Side-chain changes in a nanobody modelled against Oenococcus oeni GroES

The target is the co-chaperonin GroES from Oenococcus oeni.

Target sequence: MIKPLGDRIVLSIDQPEEEKVGGILIANNAKEKPVMGSVVAISETSVGDSKAPKSVKVGDKVMFDKYAGSQVTIDGEDYLIVHEKDILGVL

Starting nanobody, numbered sequentially along the chain: QVQLVESGGGSVQAGGSLRLSCAASGTTLSRYTMGWFRQAPGKEREGVAALRNFLRLSYYADSVKGRFTVSLDNAKNTVYLQMNSLKPEDTALYYCAAGDNIPGDPLDPELYDYWGQGTQVTVSA

Structure prediction before any mutation:
């Protein structure tokens, strides 16, 4: 697992069960469904003004900004890296 | 090399429907943000609909919200744009694009690295 730095949080995205119509996958409208992920790693190391997050812990389910996050692949698994400010709430 | 080929354009009367297809080769679409853009003569290219596949999320311009639907067929490596209730204002050259899944507005053409050649949609009154 990558160790994030600064204010970064690593999320796993639970893929919802796919909705299919005639074998075609229908994406969820971002205005109609919350954008949620699970915290799998949190920066423990502040870098300059980017302070290590204190608002979440590993295992939390969070809502985050639908325009945020960079996708990364680590050992064949996909994750989303966000900044703490991109977290809208903890469930 | 990533290649995108649009199809399904044509002429239709106002109120009609069309489905555009964008078939990809050289990669799998599941790793990309996919966008549909359009450009009418004398206007700038504008984002119409987009899909961040990793997040299973779609995004729409206000002008097409409720009328257009973006979808994906992973088996055929193809993204679709279903266009319903077409208006003459929808007349344009429609492009498919692919880009990395990074922060930003998926309707912003600056986020996209690969582009198709376009397919013409003409909606008559």
């Amino acid at each position: 697992m990558i160790k994030p730095l600064g204010d970064r949080i690593v999320l796993s995205i639970d893929q919802p069960e796919e909705e299919k119509v005639g074998g075609i996958l229908i994406a969820n409208n971002a205005k109609e469904k919350p954008v949620m992920g699970s915290v799998v790693a949190i920066s423990e190391t502040s870098v300059g003004d980017s302070k290590a997050p204190k608002s979440v812990k590993v295992g939390d389910k969070v809502m985050f900004d639908k325009y945020a996050g960079s996708q990364v692949t680590i050992d064949g698994e996909d994750y989303l890296i966000v900044h703490e400010k991109d977290i809208l709430g903890v469930l | 090399q990533v290649q995108l080929v649009e199809s399904g354009g044509g002429s239709v009367q106002a109120g009609g429907s069309l489905r555009l297809s964008c078939a990809a080769s050289g990669t799998t679409l599941s790793r990309y943000t996919m966008g549909w853009f359009r450009q009418a003569p004398g206007k700038e290219r504008e984002g119409v609909a987009a899909l961040r596949n990793f997040l299973r999320l779609s995004y729409y311009a206000d002008s097409v919200k409720g009328r257009f639907t973006v979808s994906l067929d992973n088996a055929k490596n193809t993204v679709y744009l279903q266009m319903n209730s077409l208006k003459p204002e929808d007349t344009a050259l429609y492009y498919c694009a692919a880009g990395d899944n990074i922060p930003g507005d998926p309707l912003d053409p600056e986020l996209y690295d690969y582009w198709g050649q376009g397919t013409q949609v003409t909606v008559s009154a």

Every structure and outcome here is a computational prediction, with no experiment to confirm it.

The starting nanobody is our working design, and the first candidate changes Y to H at position 59, in CDR2. The tyrosine lies against target A30, K66 and Y67 and hydrogen-bonds to the K66 backbone. With histidine, the binder is predicted to rank far below the working design. No reliable pose emerges, but the smaller ring probably cannot reproduce the tyrosine's reach and packing.

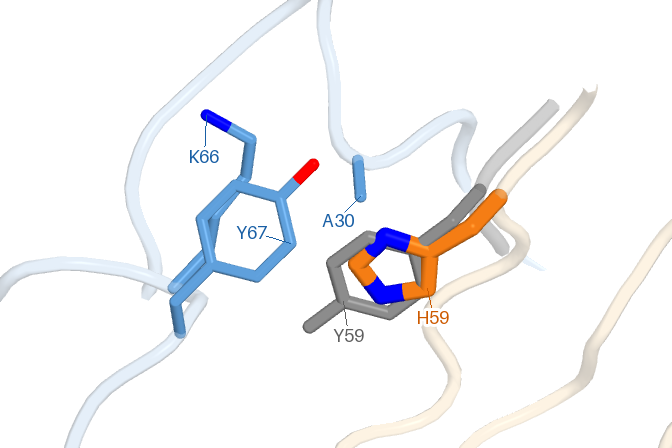
Y to H at binder position 59, with the old side chain gray, the new one orange, and target A30, K66 and Y67 blue. These views use one predicted model apiece and draw its polar contacts as dashes; the description keeps to bonds found in a majority of the models.

Next comes Y to S at position 59, replacing the same ring beside target A30, K66 and Y67. Carrying serine, the binder is severely impaired in predicted binding. S59 makes no lasting contact, and hydrogen bonds from binder R56 to target Q15 and between the backbones of binder N101 and target Q71 disappear. This suggests that the tyrosine helps seat both CDR2 and CDR3.

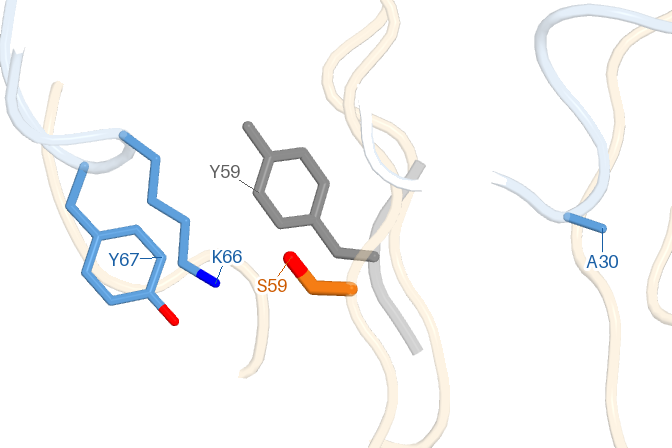
Y to S at binder position 59, with target A30, K66 and Y67.

In CDR3, a candidate changes G to V at position 104, where the glycine makes a main-chain hydrogen bond with the backbone of target Y67. The variant shows a large loss in computed affinity and cannot be placed with confidence. A branched side chain may crowd this close approach or resist a backbone shape that glycine adopts easily.

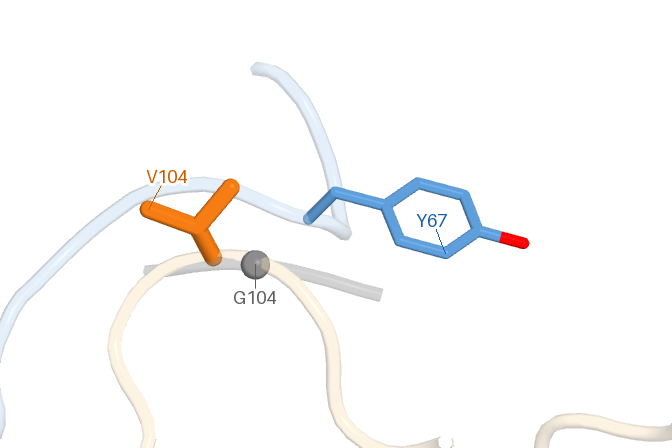
G to V at binder position 104, beside target Y67.

Back in CDR2, the change is R to W at position 56. The arginine runs along target Q15, P16 and E18, hydrogen-bonding to Q15, forming a salt bridge with E18 and pairing its backbone with that of N28. The predicted effect on binding is strongly unfavorable. The pose is uncertain, though a rigid indole seems a poor substitute for a flexible, charged chain on this polar patch.

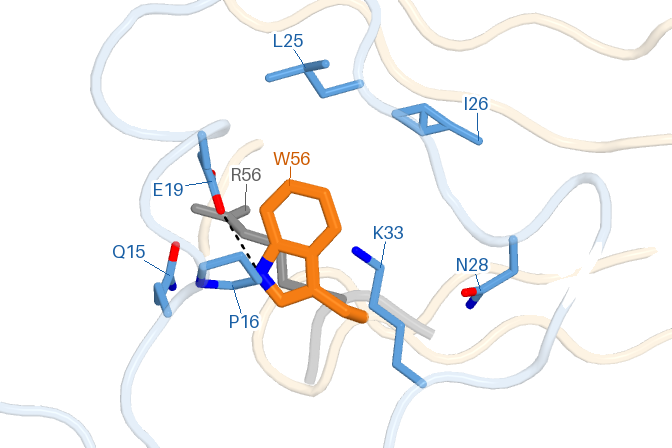
R to W at binder position 56, with target residues including Q15, P16, E19 and N28.

Two changes come together, S to H at position 58 in CDR2 and P to H at position 103 in CDR3. The serine hydrogen-bonds with the target backbone at N28 and A30, while the proline rests on target A68, G69 and S70. With both histidines, the binder is expected to rank far below the working design. There is no dependable pose, and either change could be responsible.

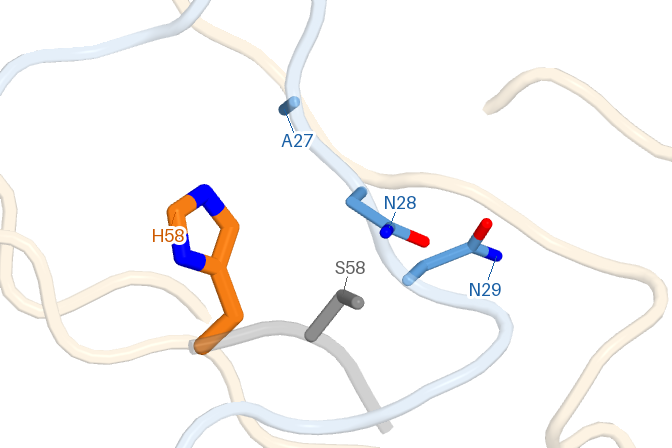
S to H at binder position 58, with target A27, N28 and N29.

Another candidate changes R to Q at position 56, removing the charge that pairs with target E18 while staying polar beside Q15. Carrying glutamine, the binder is plainly impaired in modelled binding. Q56 keeps the hydrogen bond to target Q15 and touches L25, but the salt bridge is gone, and binder L55, L57 and S58 lose contacts with target F64, A30 and N28, respectively. Glutamine appears to do only part of the arginine's job.

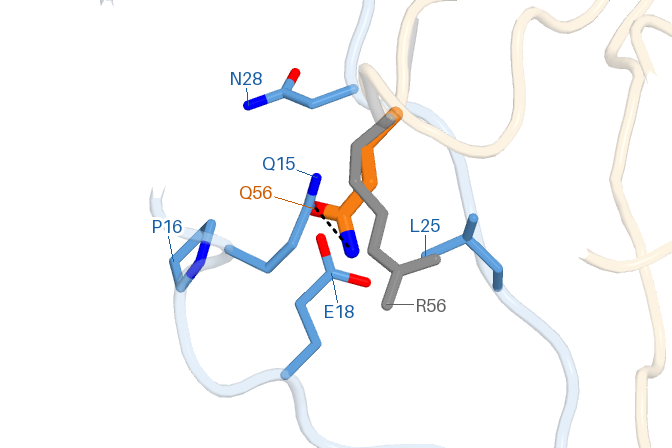
R to Q at binder position 56, with target Q15, P16, E18, L25 and N28.

The next pairs L to S at position 55 with G to Y at position 104. The CDR2 leucine sits against target I13 and F64, and the glycine bonds to the target's Y67 backbone. Computed affinity falls sharply, and no convincing arrangement is found. Lost hydrophobic packing and crowding in CDR3 are both plausible causes, which this pair cannot separate.

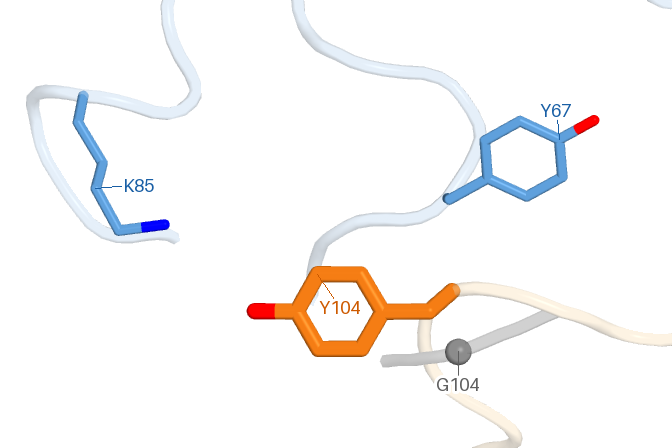
G to Y at binder position 104, laid onto the working design's pose, with target Y67 and K85.

Changing R to D at position 56 reverses the charge next to target Q15, P16 and E18. The effect is predicted to be highly unfavorable for binding, with no trustworthy pose. Aspartate is short and may be repelled by the target's run of E17, E18 and E19, which would fit its faring worse than neutral glutamine.

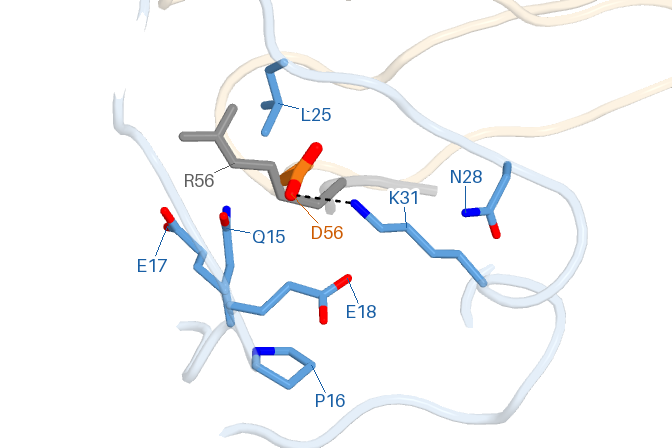
R to D at binder position 56, with target residues including Q15, P16, E17 and E18.

Also in CDR2 is R to E at position 52. This arginine hydrogen-bonds to the target backbone at K66, A68 and G69. With glutamate, the binder is predicted to rank far beneath the working design. Its placement is unresolved, but the chemistry suggests a reason: arginine can donate hydrogen bonds to backbone carbonyls, and a carboxylate cannot.

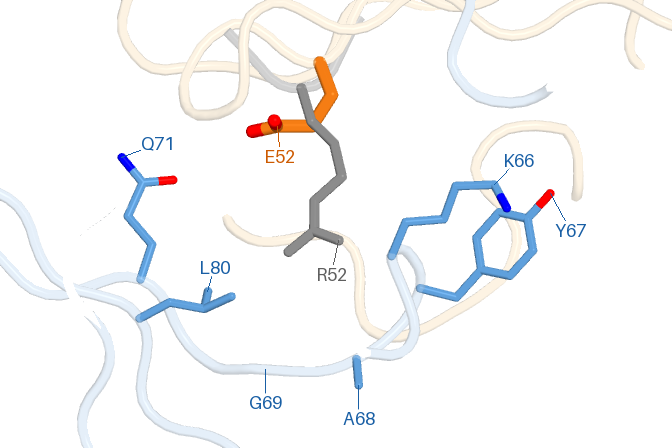
R to E at binder position 52, with target K66 through G69, Q71 and L80.

A candidate then combines R to F at position 52 with Y to V at position 59. Both original residues hold the target loop that begins at K66. Carrying the pair, the binder is expected to be badly impaired in binding, and its pose is unreliable. Neither new side chain can hydrogen-bond to that loop, a likely cost, although their separate shares are unknown.

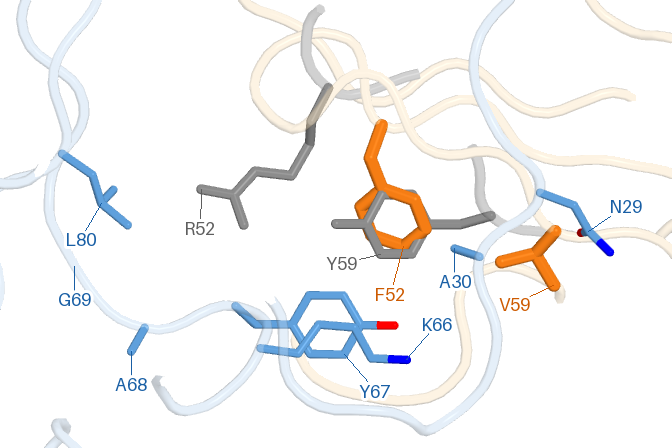
R to F at binder position 52 and Y to V at position 59, with target residues including A30 and K66 through G69.

Changing Y to K at position 59 puts a flexible cation where the ring meets target A30, K66 and Y67. The variant suffers a large loss in predicted affinity. No firm contacts can be read, but lysine lacks a flat packing face, and its charge may sit poorly near target K66.

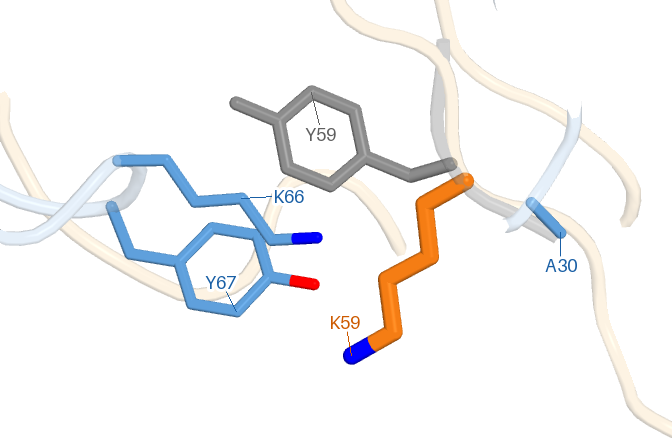
Y to K at binder position 59, with target A30, K66 and Y67.

Next is L to I at position 57, a CDR2 residue in contact with target A30 and V35. The modelled effect on binding is plainly unfavorable. Isoleucine touches the same residues, so the contacts do not explain the result. Branching nearer the backbone may subtly alter the fit.

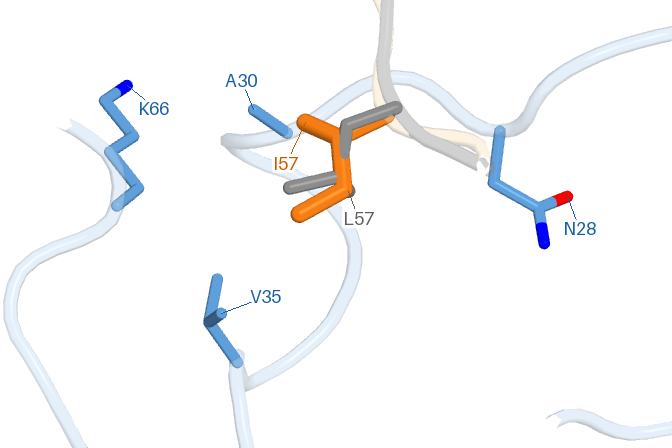
L to I at binder position 57, with target N28, A30, V35 and K66.

In CDR3, P to Q at position 103 replaces the ring lying over target A68, G69 and S70. With glutamine, the binder's predicted rank is far below the working design's. Q103 only grazes target Y67, G69 and S70. Binder R56 gains contact with target L25, but binder R52 loses its bond to target G69, and binder N101 its hydrogen bonds with target Q71. Proline's rigidity probably keeps the surrounding interactions aligned.

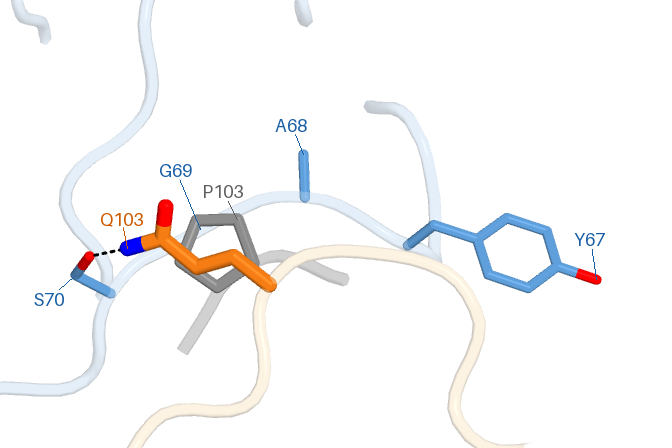
P to Q at binder position 103, with target Y67, A68, G69 and S70.

Another pair is R to S at position 52 and G to T at position 104. The arginine bonds to the target backbone at K66, A68 and G69, and the glycine at Y67. Carrying both changes, the binder is greatly impaired in computed binding and has no well-defined pose. Serine may be too short and threonine too bulky, but neither is tested alone.

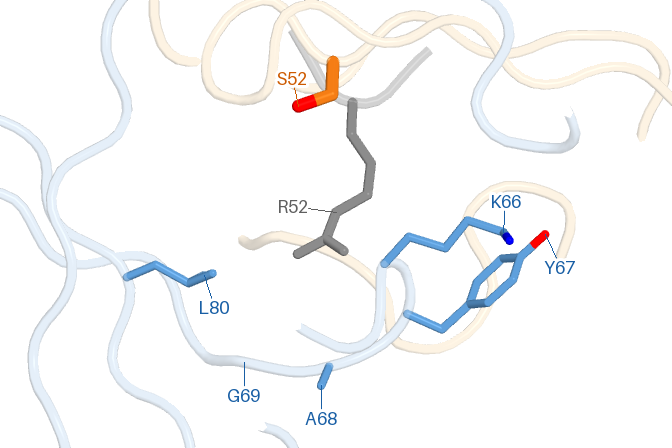
R to S at binder position 52, with target K66 through G69 and L80.

A candidate combines R to T at position 31, in CDR1, with S to L at position 58. The arginine just brushes target Q71, and the serine hydrogen-bonds with the target backbone at N28 and A30. The variant shows a gain in predicted affinity and becomes the working design. T31 lightly touches target Q71 and D78, while L58 gives up the serine's bonds and leans on target A27.

The neighbors shift too. Binder L55 reaches target L80, and binder L57 leaves target A30. Binder R56 moves its salt bridge from target E18 to E19, gains L25 and releases the N28 backbone. Extra hydrophobic packing may outweigh the lost hydrogen bonds, but neither change can be credited alone.

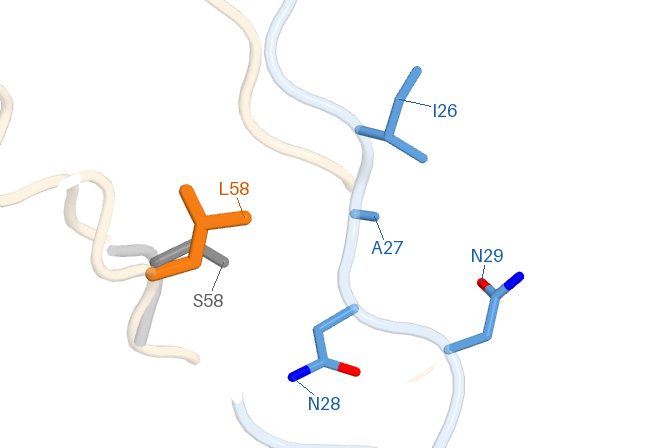
S to L at binder position 58, with target I26, A27, N28 and N29.

On this background come Y to R at position 59 and P to L at position 103. The tyrosine contacts target K66 and Y67, still bonding to the K66 backbone, and the proline covers target A68 through S70. The predicted effect on binding is strongly unfavorable, leaving no credible pose. Both positions are sensitive to single changes, so the loss of either ring could contribute.

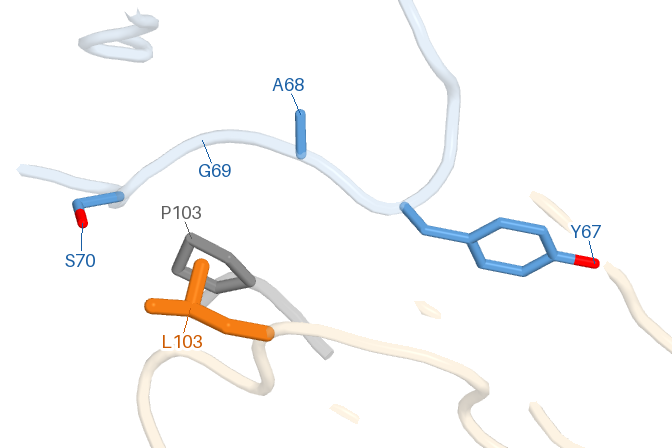
P to L at binder position 103, with target Y67, A68, G69 and S70.

Next is N to D at position 101, in CDR3. The asparagine lies against target Q71, making a backbone pairing and a further hydrogen bond with it. With aspartate, the binder is predicted to rank above the working design, and the change is carried forward. D101 keeps the packing and backbone pairing but loses the extra bond, while binder T31 settles against target Q71. That closer fit may help, though the contacts do not fully explain the gain.

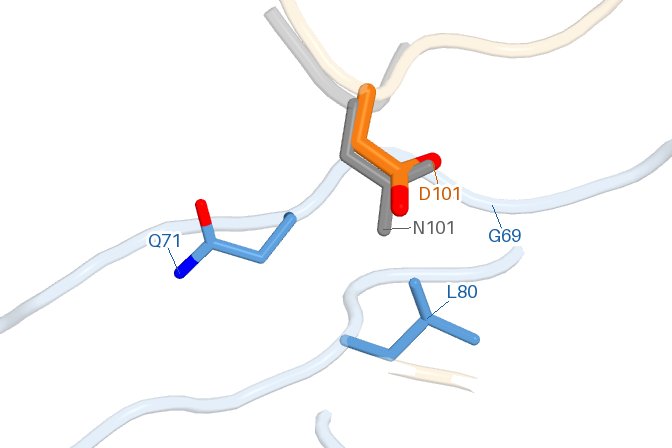
N to D at binder position 101, with target G69, Q71 and L80.

Changing L to V at position 58 shortens the side chain resting on target A27. Carrying valine, the binder is essentially unchanged in predicted binding, and the working design keeps leucine. V58 contacts target A27 and N29, which suggests that either aliphatic side chain can serve here.

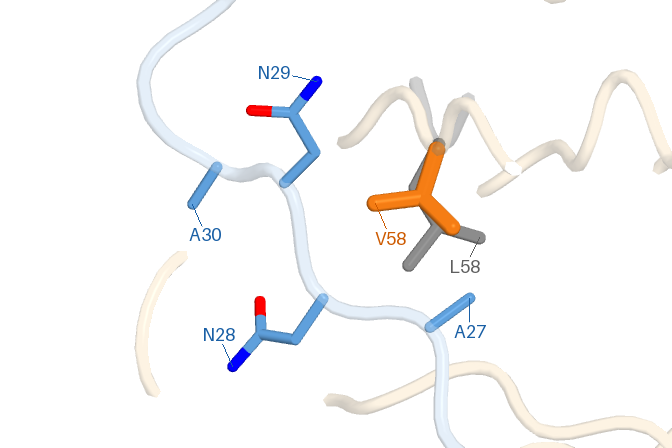
L to V at binder position 58, with target A27, N28, N29 and A30.

The best design overall therefore carries R to T at position 31, S to L at position 58 and N to D at position 101. It is predicted to bind better than the starting nanobody, with moderate confidence in the modelled interface.

Final sequence: QVQLVESGGGSVQAGGSLRLSCAASGTTLSTYTMGWFRQAPGKEREGVAALRNFLRLLYYADSVKGRFTVSLDNAKNTVYLQMNSLKPEDTALYYCAAGDDIPGDPLDPELYDYWGQGTQVTVSA

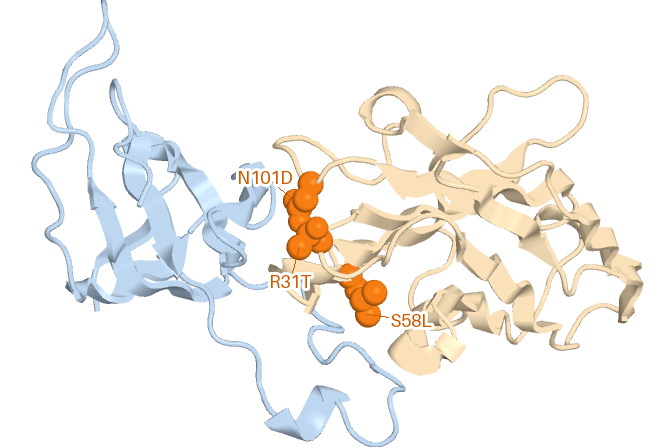
The whole final complex, with the target pale blue, the binder pale orange and the side chains that differ from the start as orange spheres.

The predictions favor a binder that grips the backbone of target K66 through Q71 with both CDR2 and CDR3. On the binder, that means arginine at 52 as a long hydrogen-bond donor, tyrosine at 59 to pack and bond at once, proline at 103 and glycine at 104 for a close approach. Aspartate is preferred to asparagine at 101, where the backbone pairs with target Q71.

Beside that grip, the models favor hydrophobic packing. Binder F54 and L55 cover the patch around target I13 and L80, and leucine is preferred to isoleucine at 57, against target V35. Leucine or valine suits position 58, at least alongside threonine at 31. Binder framework residues 72 to 74 also meet target G23 through L25, though they, like F54, remain untested. Position 56 does best with arginine, which hydrogen-bonds to target Q15, even though its salt bridge does not persist in the final model.

The predictions argue against acidic residues at binder positions 52 and 56, tryptophan at 56, a bulky or branched side chain at 104, and giving up the tyrosine at 59 or the proline at 103.